# Designing a minibinder against a bacterial site-specific integrase

The target is a bacterial site-specific integrase, possibly a single domain of it.

Target sequence: MSADELARLGNALAQLRIDDNPTMRASGAAITLLLLTGCRCREILTLQWQDVKGSRLLLRDSKTGPRTVWLGPVAREVIDSLPRRARIPWLFWNTQYHRPIRSLQYMWEAVRERADLGKLRIHDLRHTFASHAAMNKETLPMIGRLLGHANHQSTARYAHLDDEHLLNAAQQVGNAVERLMGDPLNS

Starting binder: MENLTAEQYEDLLFEIEPYIDEYNDLEDTDPEQAEELKNDGGFQALRRLYEKTLKLHKKKFFEDLQ

In silico complex, binder last:
Amino acid sequence: MSADELARLGNALAQLRIDDNPTMRASGAAITLLLLTGCRCREILTLQWQDVKGSRLLLRDSKTGPRTVWLGPVAREVIDSLPRRARIPWLFWNTQYHRPIRSLQYMWEAVRERADLGKLRIHDLRHTFASHAAMNKETLPMIGRLLGHANHQSTARYAHLDDEHLLNAAQQVGNAVERLMGDPLNS
Amino acid sequence: MENLTAEQYEDLLFEIEPYIDEYNDLEDTDPEQAEELKNDGGFQALRRLYEKTLKLHKKKFFEDLQ
């Protein structure tokens, strides 16, 4: 995704953040978190508050088995902005039906059209995250760890990469992506 | 099929999307296998169902907002 495309996406997501409809705000936050973490849509939509551990997300139902995703401060701020109700365990839920949001595709299509992103898929947001990690000179094993790829045969070889390094990498990538999205506030 | 609620369409999308996600993951990790799956008749039928369900869900969701 080009810097210009990312800026248009960031503007469209910022508009959802201030929408009068709470489900639109939640959906915008969920798409923003996808972009800042490289997670799969289902991994984000199934998150519960018990899965948030400081600067980490515990993804218990990942396709590649349980994994930890580290949060930079921008991603953490997105989570901290979400409304929390005592009887609602989900991060992303539909206030009209009092149930978790179960698909983002229809919202993504609206956001994509508003941002003039052509045929860009919601799955392609992982490639945007990975591209910025590569531009920040993160190694292919590190990018695989951040994305939770099961097919990394060298994953065990790099399993000792410390948590501080992973947090720093996630922070740097998230900050770069947020900078490209966040220009409306600087105006 | 066309008389479902927005929630019922969303539930159908939830059940279908893991298979779509599996295909998208294959495009990332094994593009040759992804191309084979893309050309599979059963998978093509599933993609058609997904696209139809998505169109109906989108229509219903925005109608309910009015």
């Amino acid at each position: 995704m080009s810097a210009d495309e990312l800026a248009r996406l960031g503007n469209a997501l910022a508009q959802l953040r201030i929408d009068d409809n709470p489900t639109m705000r939640a959906s915008g936050a969920a798409i923003t978190l996808l972009l800042l973490t490289g997670c799969r849509c289902r991994e984000i939509l199934t998150l519960q508050w018990q899965d948030v551990k400081g600067s980490r997300l515990l993804l218990r139902d990942s396709k590649t088995g349980p994994r930890t995703v580290w949060l930079g401060p921008v991603a953490r701020e997105v989570i901290d902005s979400l409304p929390r109700r005592a009887r609602i365990p989900w991060l992303f839920w539909n206030t009209q039906y009092h149930r978790p949001i179960r698909s983002l595709q229809y919202m993504w299509e609206a956001v994509r059209e508003r941002a003039d992103l052509g045929k860009l898929r919601i799955h392609d947001l992982r490639h945007t995250f990975a591209s910025h990690a590569a531009m920040n000179k993160e190694t292919l094993p590190m990018i695989g760890r951040l994305l939770g790829h099961a097919n990394h045969q060298s994953t065990a070889r790099y399993a000792h990469l410390d948590d501080e390094h992973l947090l720093n990498a996630a922070q740097q990538v998230g900050n770069a992506v947020e900078r490209l999205m966040g220009d409306p506030l600087n105006s | 099929m066309e008389n479902l609620t927005a929630e019922q369409y969303e539930d159908l999308l939830f059940e279908i999307e893991p298979y779509i996600d599996e295909y998208n993951d294959l495009e990332d990790t094994d593009p040759e296998q992804a191309e084979e799956l893309k050309n599979d008749g059963g998978f093509q039928a599933l993609r058609r169902l997904y696209e139809k369900t998505l169109k109906l869900h989108k229509k219903k969701f925005f109608e309910d907002l009015q």

Every structure and every verdict on binding here is predicted from a modelled interface, and none is measured.

## Helix 1 and the middle of helix 3

Step 1 gives the binder phenylalanine in place of Ala6 and tyrosine in place of Asn24, both on helix 1. According to the prediction, the pair makes it better at holding the target. Ala6 only grazes the target's Tyr97, whereas phenylalanine rests against it. Tyr24 gives up a hydrogen bond to the target's Arg121 but lies against both Arg121 and His123. Broader aromatic contact is a plausible cause, though neither substitution is tested alone. This variant becomes the baseline, the design on which further steps build.

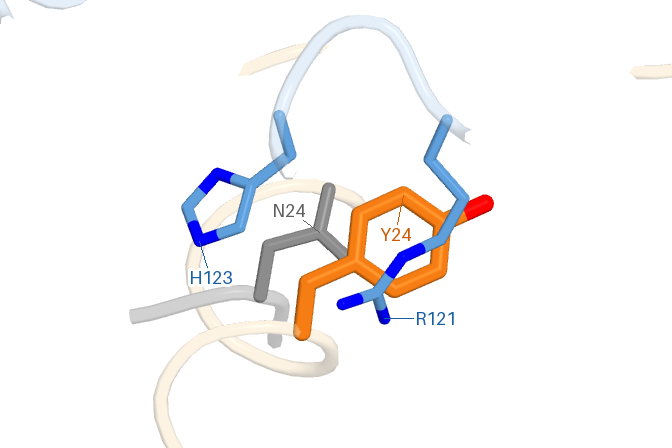
Tyrosine in place of binder Asn24 beside the target's Arg121 and His123, with the old side chain gray, the new one orange and target residues blue. In every panel, a dashed line is a polar contact in that particular model; the text follows the consensus of the predictions, so the two can differ.

Step 2 puts arginine in place of Glu10, tyrosine in place of Asp11 and asparagine in place of Asp21. The predicted verdict is a badly impaired binder, with no reliable placement on the target. In the baseline, Glu10 forms a salt bridge with the target's Arg99 and hydrogen bonds to the backbone of Arg102 and Ser103, while Asp11 pairs with both arginines. Removing these acids and adding a positive charge probably spoils the match to this basic loop. The baseline stays.

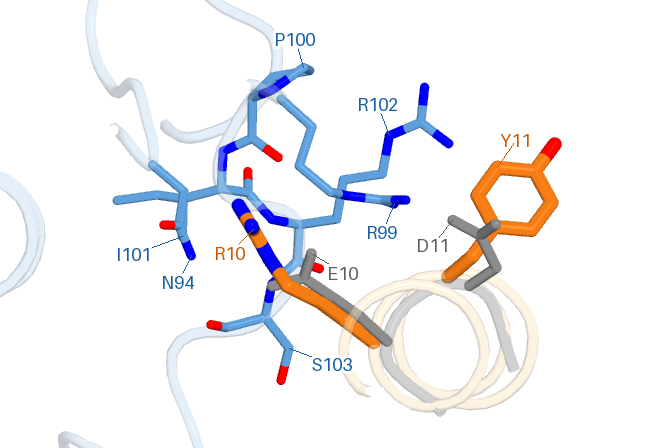
Arginine in place of Glu10 and tyrosine in place of Asp11, laid onto the earlier pose near the target's Arg99, Arg102 and Ser103.

Step 3 tries serine in place of Asp28 on helix 1 and methionine in place of Leu54 on helix 3. Relative to the baseline, the predicted interaction is neither stronger nor weaker. Serine loses the aspartate's links to the target's Arg121 and His127. Leucine touches the target's Gln105, Tyr106 and Glu109, and methionine keeps only Gln105. New contacts elsewhere, such as binder Phe6 against the target's Tyr106, may compensate. Neither substitution is kept.

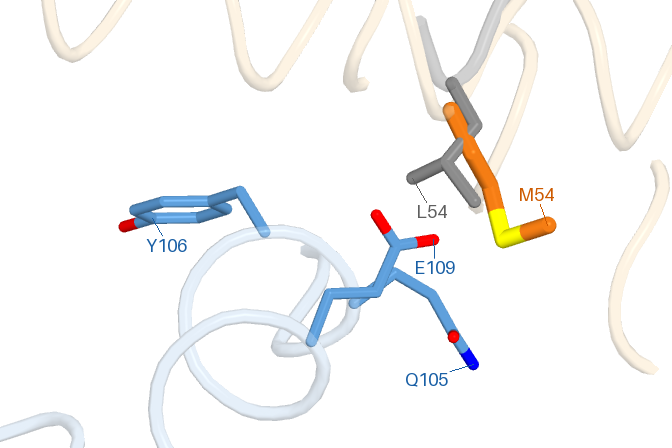
Methionine in place of Leu54, beside the target's Gln105, Tyr106 and Glu109.

Step 4, glutamate in place of Asp21, is predicted to leave the binder no better or worse at holding the target. The longer side chain turns a glancing contact with the target's His123 into close contact and a hydrogen bond. A new hydrogen bond need not pay, perhaps because polar groups must give up water to form it. Asp21 stays.

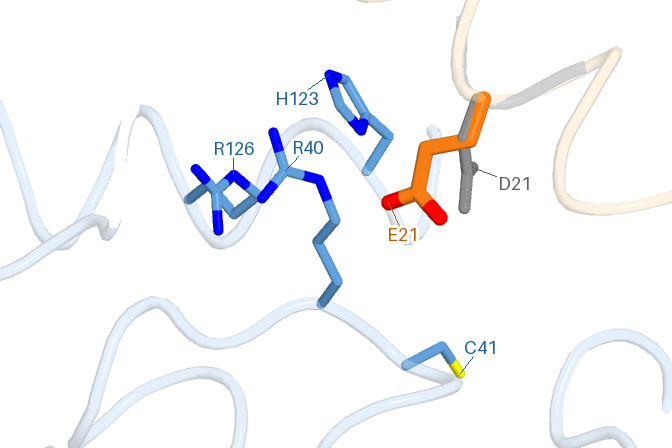
Glutamate in place of Asp21, with the target's Arg40, His123 and Arg126.

## Around the target's Arg42 and Arg102

Step 5 puts leucine in place of Phe14, midway along helix 1, and the computed verdict is an impaired binder. Phe14 lies against the target's Arg42, Thr46 and Arg102, with a backbone hydrogen bond to Arg42. Leucine retains only the Arg102 contact. Aromatic faces stack well with arginine, so this single substitution suggests that the site favors a ring over a branched hydrophobic group. Phe14 is retained.

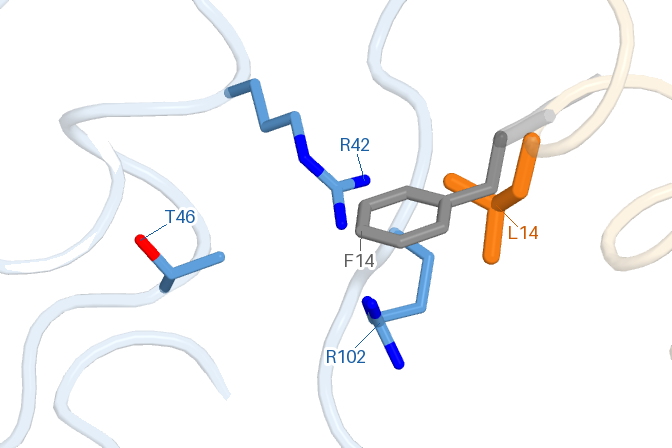
Leucine in place of Phe14, among the target's Arg42, Thr46 and Arg102.

Step 6 combines tyrosine in place of Phe14, aspartate in place of Glu17 and lysine in place of Glu36. Relative to the baseline, the predicted interaction is stronger. Tyr14 still lies against both target arginines and adds a hydrogen bond to Arg42, though it leaves Thr46. Asp17 loses the glutamate's hydrogen bond to the target's Ser103, and position 36, on helix 2, makes no lasting contact either way. Binder Asp21 also gains bonds to the target's Arg40 and His123. The tyrosine is a tempting explanation, but it is not isolated. All three substitutions enter the baseline.

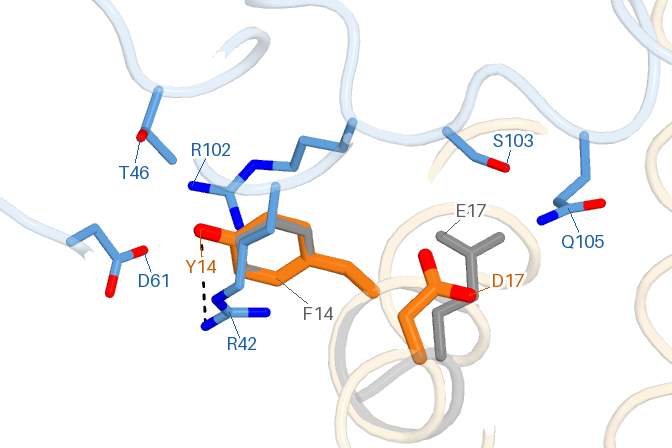
Tyrosine in place of Phe14 and aspartate in place of Glu17, near the target's Arg42, Arg102 and Ser103.

Step 7 introduces phenylalanine in place of Glu10, asparagine in place of Glu22 and tyrosine in place of Phe61. According to the prediction, the binder holds the target far worse, and no dependable bound structure emerges. Phenylalanine cannot supply Glu10's polar bonds, and asparagine lacks the charge that pairs Glu22 with the target's Lys63. Tyrosine adds a hydroxyl where Phe61 meets the target's Met24, Tyr106 and Met107. Any of these could contribute, and none is kept.

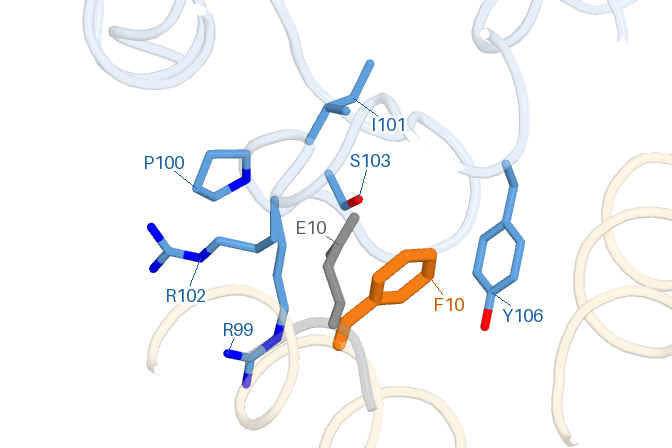
Phenylalanine in place of Glu10, beside the target's Arg99, Arg102, Ser103 and Tyr106.

Step 8 tests aspartate in place of Glu10, arginine in place of Pro18 and methionine in place of Leu65. The predicted verdict is an equivalent binder, in a shifted pose. Asp10 lacks the glutamate's bonds to the target backbone but forms salt bridges with the target's Arg99 and Arg102. Arg18 only brushes the target's Arg42, where proline sits snugly, and Met65, in the binder's tail, settles against the target's Asn21. Set beside steps 2 and 7, this suggests that charge matters more than length at position 10. The baseline is unchanged.

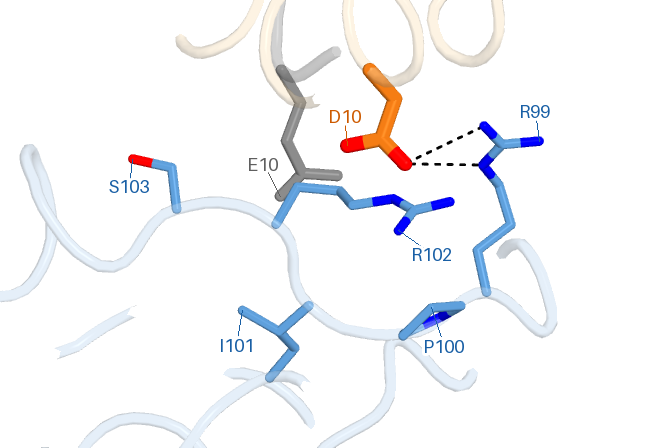
Aspartate in place of Glu10, along the target's Arg99 to Ser103.

## Helix 3 and the target's Tyr106

Step 9 puts glutamate in place of Asp17, valine in place of Lys58 and asparagine in place of Asp64. Relative to the baseline, the modelled interaction is weaker. Glu17 recovers its hydrogen bond to the target's Ser103. Val58 still touches the target's Tyr106 but cannot form lysine's salt bridge with Glu109, and Asn64 keeps a bond to the target's Tyr97 while losing one to Gln96. Salt bridges from binder Asp21 and Glu22 also disappear. Lost charge pairing may explain the decline, and the variant is dropped.

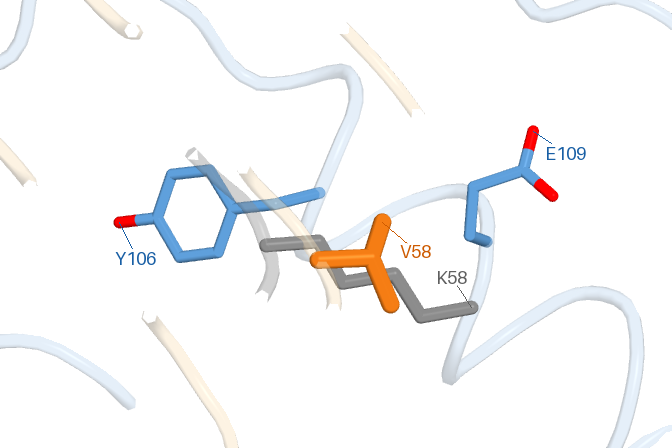
Valine in place of Lys58, beside the target's Tyr106 and Glu109.

Step 10, alanine in place of His57, is predicted to make the binder better at holding the target. Histidine presses against the target's Tyr106, which alanine hardly reaches. However, binder Glu10 now touches Tyr106 and hydrogen bonds to it, and binder Lys58 lies closer against the target's Glu109. The smaller, helix-favoring residue may give its neighbors room to settle. Ala57 joins the baseline.

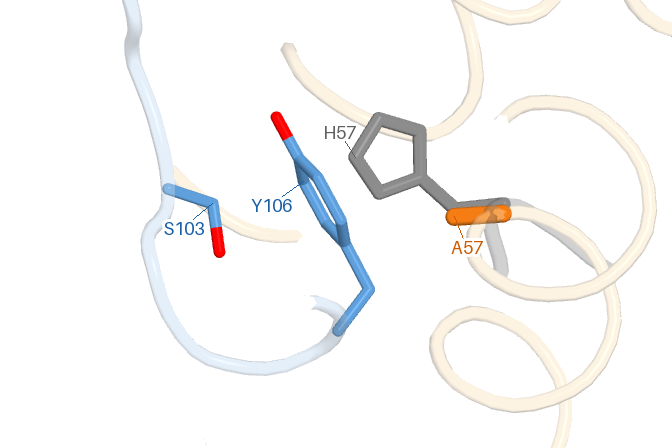
Alanine in place of His57, with the target's Ser103 and Tyr106.

Step 11 brings alanine in place of Glu10, glutamate in place of Leu54 and phenylalanine in place of Ala57. The computed verdict is a severely impaired binder whose position on the target is uncertain. Alanine removes the acid that faces the target's basic loop. Glu54 would put negative charge near the target's Glu109, and Phe57 would restore bulk beside its Tyr106. These are inferences from the baseline structure, and their effects cannot be separated. The baseline stands.

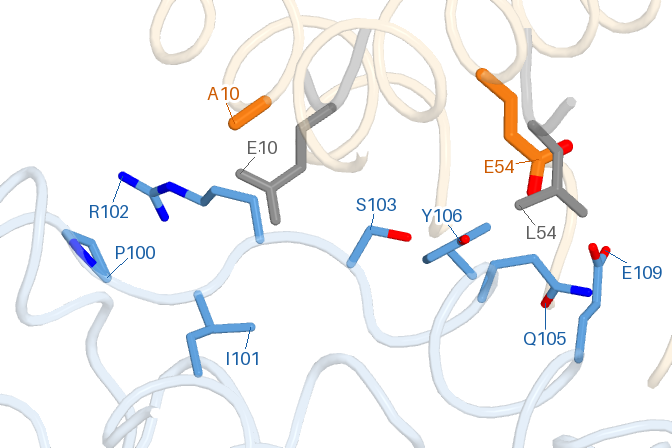
Alanine in place of Glu10 and glutamate in place of Leu54, near the target's Arg102, Tyr106 and Glu109.

Step 12 uses serine in place of Leu13, tryptophan in place of Tyr50 and valine in place of Asp64. Relative to the baseline, the predicted interaction is far weaker. Ser13 trades leucine's close fit against the target's Ser103 for a hydrogen bond, and Trp50 makes fuller contact with the target's Gln105. Val64 touches the target's Met24 but loses the aspartate's bonds to Gln96 and Tyr97. Binder Glu10 and Lys58 also leave the target's Tyr106. These losses probably outweigh the gains, and nothing is carried forward.

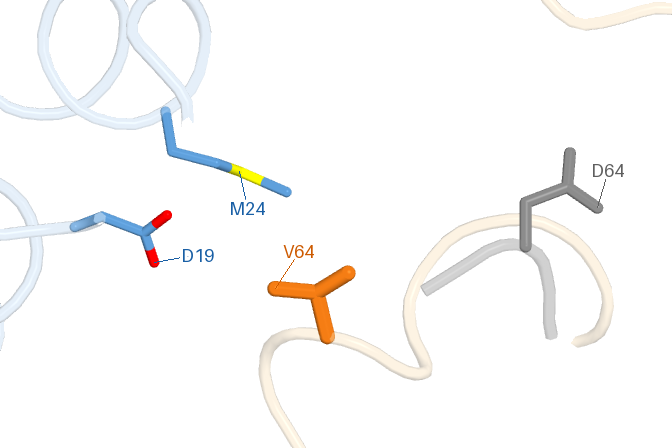
Valine in place of Asp64 near the target's Asp19 and Met24, with the old binder laid onto the new pose.

## Beside the target's Tyr97, His123 and Gln105

Step 13 places leucine in place of Phe6. According to the prediction, the binder becomes worse at holding the target. Both side chains touch the target's Tyr97 and Tyr106, so the direct contacts do not explain the result. Binder Glu10 does lose its salt bridge to the target's Arg99 and some contact with Arg102 and Ser103, hinting that leucine seats helix 1 differently. Phe6 stays.

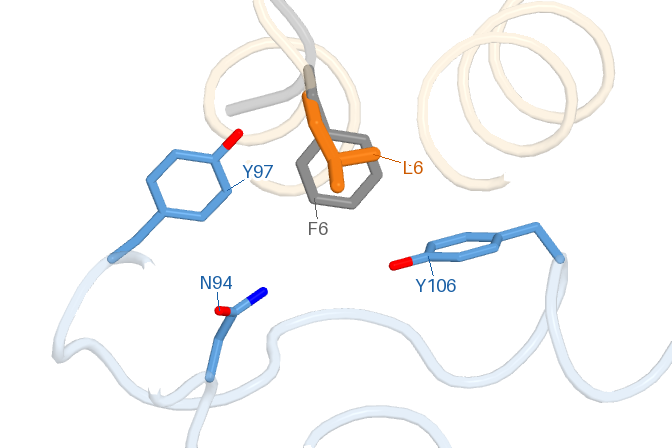
Leucine in place of Phe6, with the target's Asn94, Tyr97 and Tyr106.

Step 14 sets methionine in place of Phe6, tryptophan in place of Tyr24 and tyrosine in place of Thr29. The predicted verdict is an equivalent binder. Met6 keeps both target tyrosines, and Trp24 adds the target's Ile122 to its Arg121 and His123 contacts. Tyr29 leaves the target's Ser154 and only skims His127 and His149. Binder Glu10 suffers the same losses as in step 13, so either they matter little or gains near Trp24 offset them. The baseline remains.

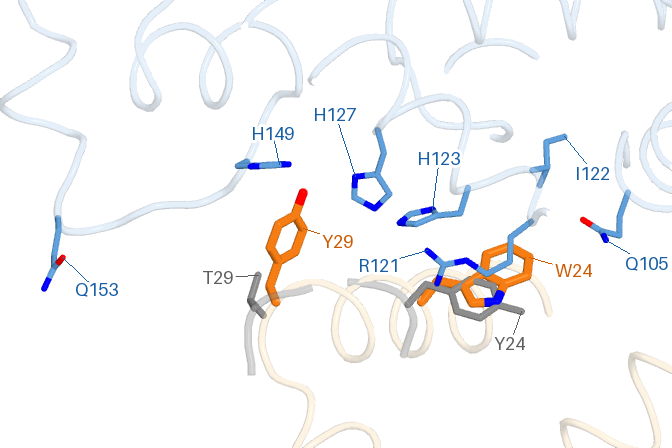
Tryptophan in place of Tyr24 and tyrosine in place of Thr29, near the target's Arg121, Ile122, His123, His127 and His149.

Step 15 gives helix 3 histidine in place of Tyr50, alanine in place of Leu54 and glutamate in place of Asp64. Relative to the baseline, the predicted interaction is stronger. His50 sits more fully against the target's Gln105. Ala54 keeps Gln105 but releases the target's Tyr106 and Glu109, and Glu64 retains only the hydrogen bond to its Tyr97. On helix 1, Leu13 now reaches the target's Tyr106 and Asp17 bonds to its Ser103, although Asp21 loses its bonds. Less bulk may let the helices seat better, but the credit belongs to the group. All three are kept.

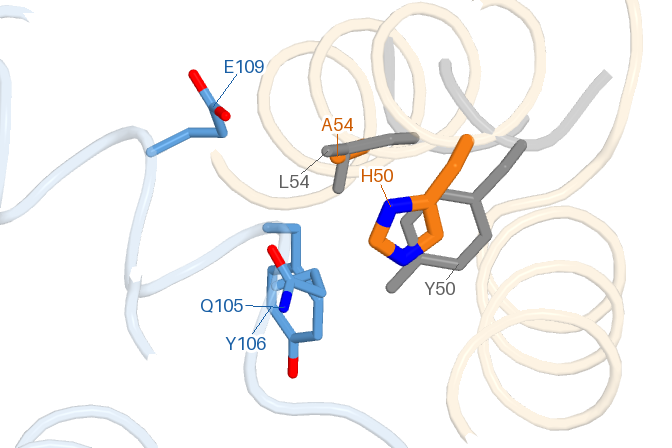
Alanine in place of Leu54 and histidine in place of Tyr50, beside the target's Gln105, Tyr106 and Glu109.

## What this target wants

The step 15 design is the best overall, with a confidently modelled interface and far better predicted binding than the start.

Final binder: MENLTFEQYEDLLYEIDPYIDEYYDLEDTDPEQAEKLKNDGGFQALRRLHEKTAKLAKKKFFEELQ

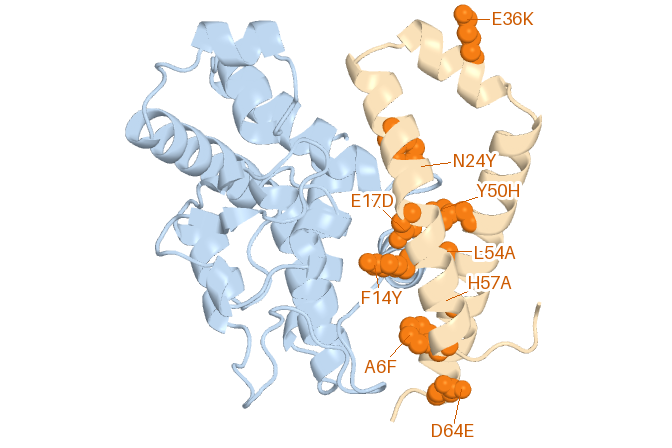
The whole final complex, with the target pale blue, the binder pale orange and side chains that differ from the start as orange spheres.

The predictions favor acids at binder positions 10 and 11, facing the target's Arg99 and Arg102. Every variant without an acid at 10 loses its reliable placement, although each carries other substitutions. They also favor aromatic rings on helix 1: phenylalanine at 6 against the target's Tyr97 and Tyr106, tyrosine at 14 against its Arg42 and Arg102, and tyrosine or possibly tryptophan at 24 against its Arg121 and His123.

On helix 3, the predictions favor alanine at 57 and accommodate it at 54. The best design keeps Phe61 against the target's Met24, Tyr106 and Met107, Lys58 paired with its Glu113, and an acid at 64 bonded to its Tyr97, though none of these is tested alone.

The clearest things to avoid are leucine at 6 or 14 and histidine at 57. On less direct evidence, the predictions also disfavor removing the acids that face the basic loop, adding negative charge near the target's Glu109, and putting a hydrophobic residue at 64.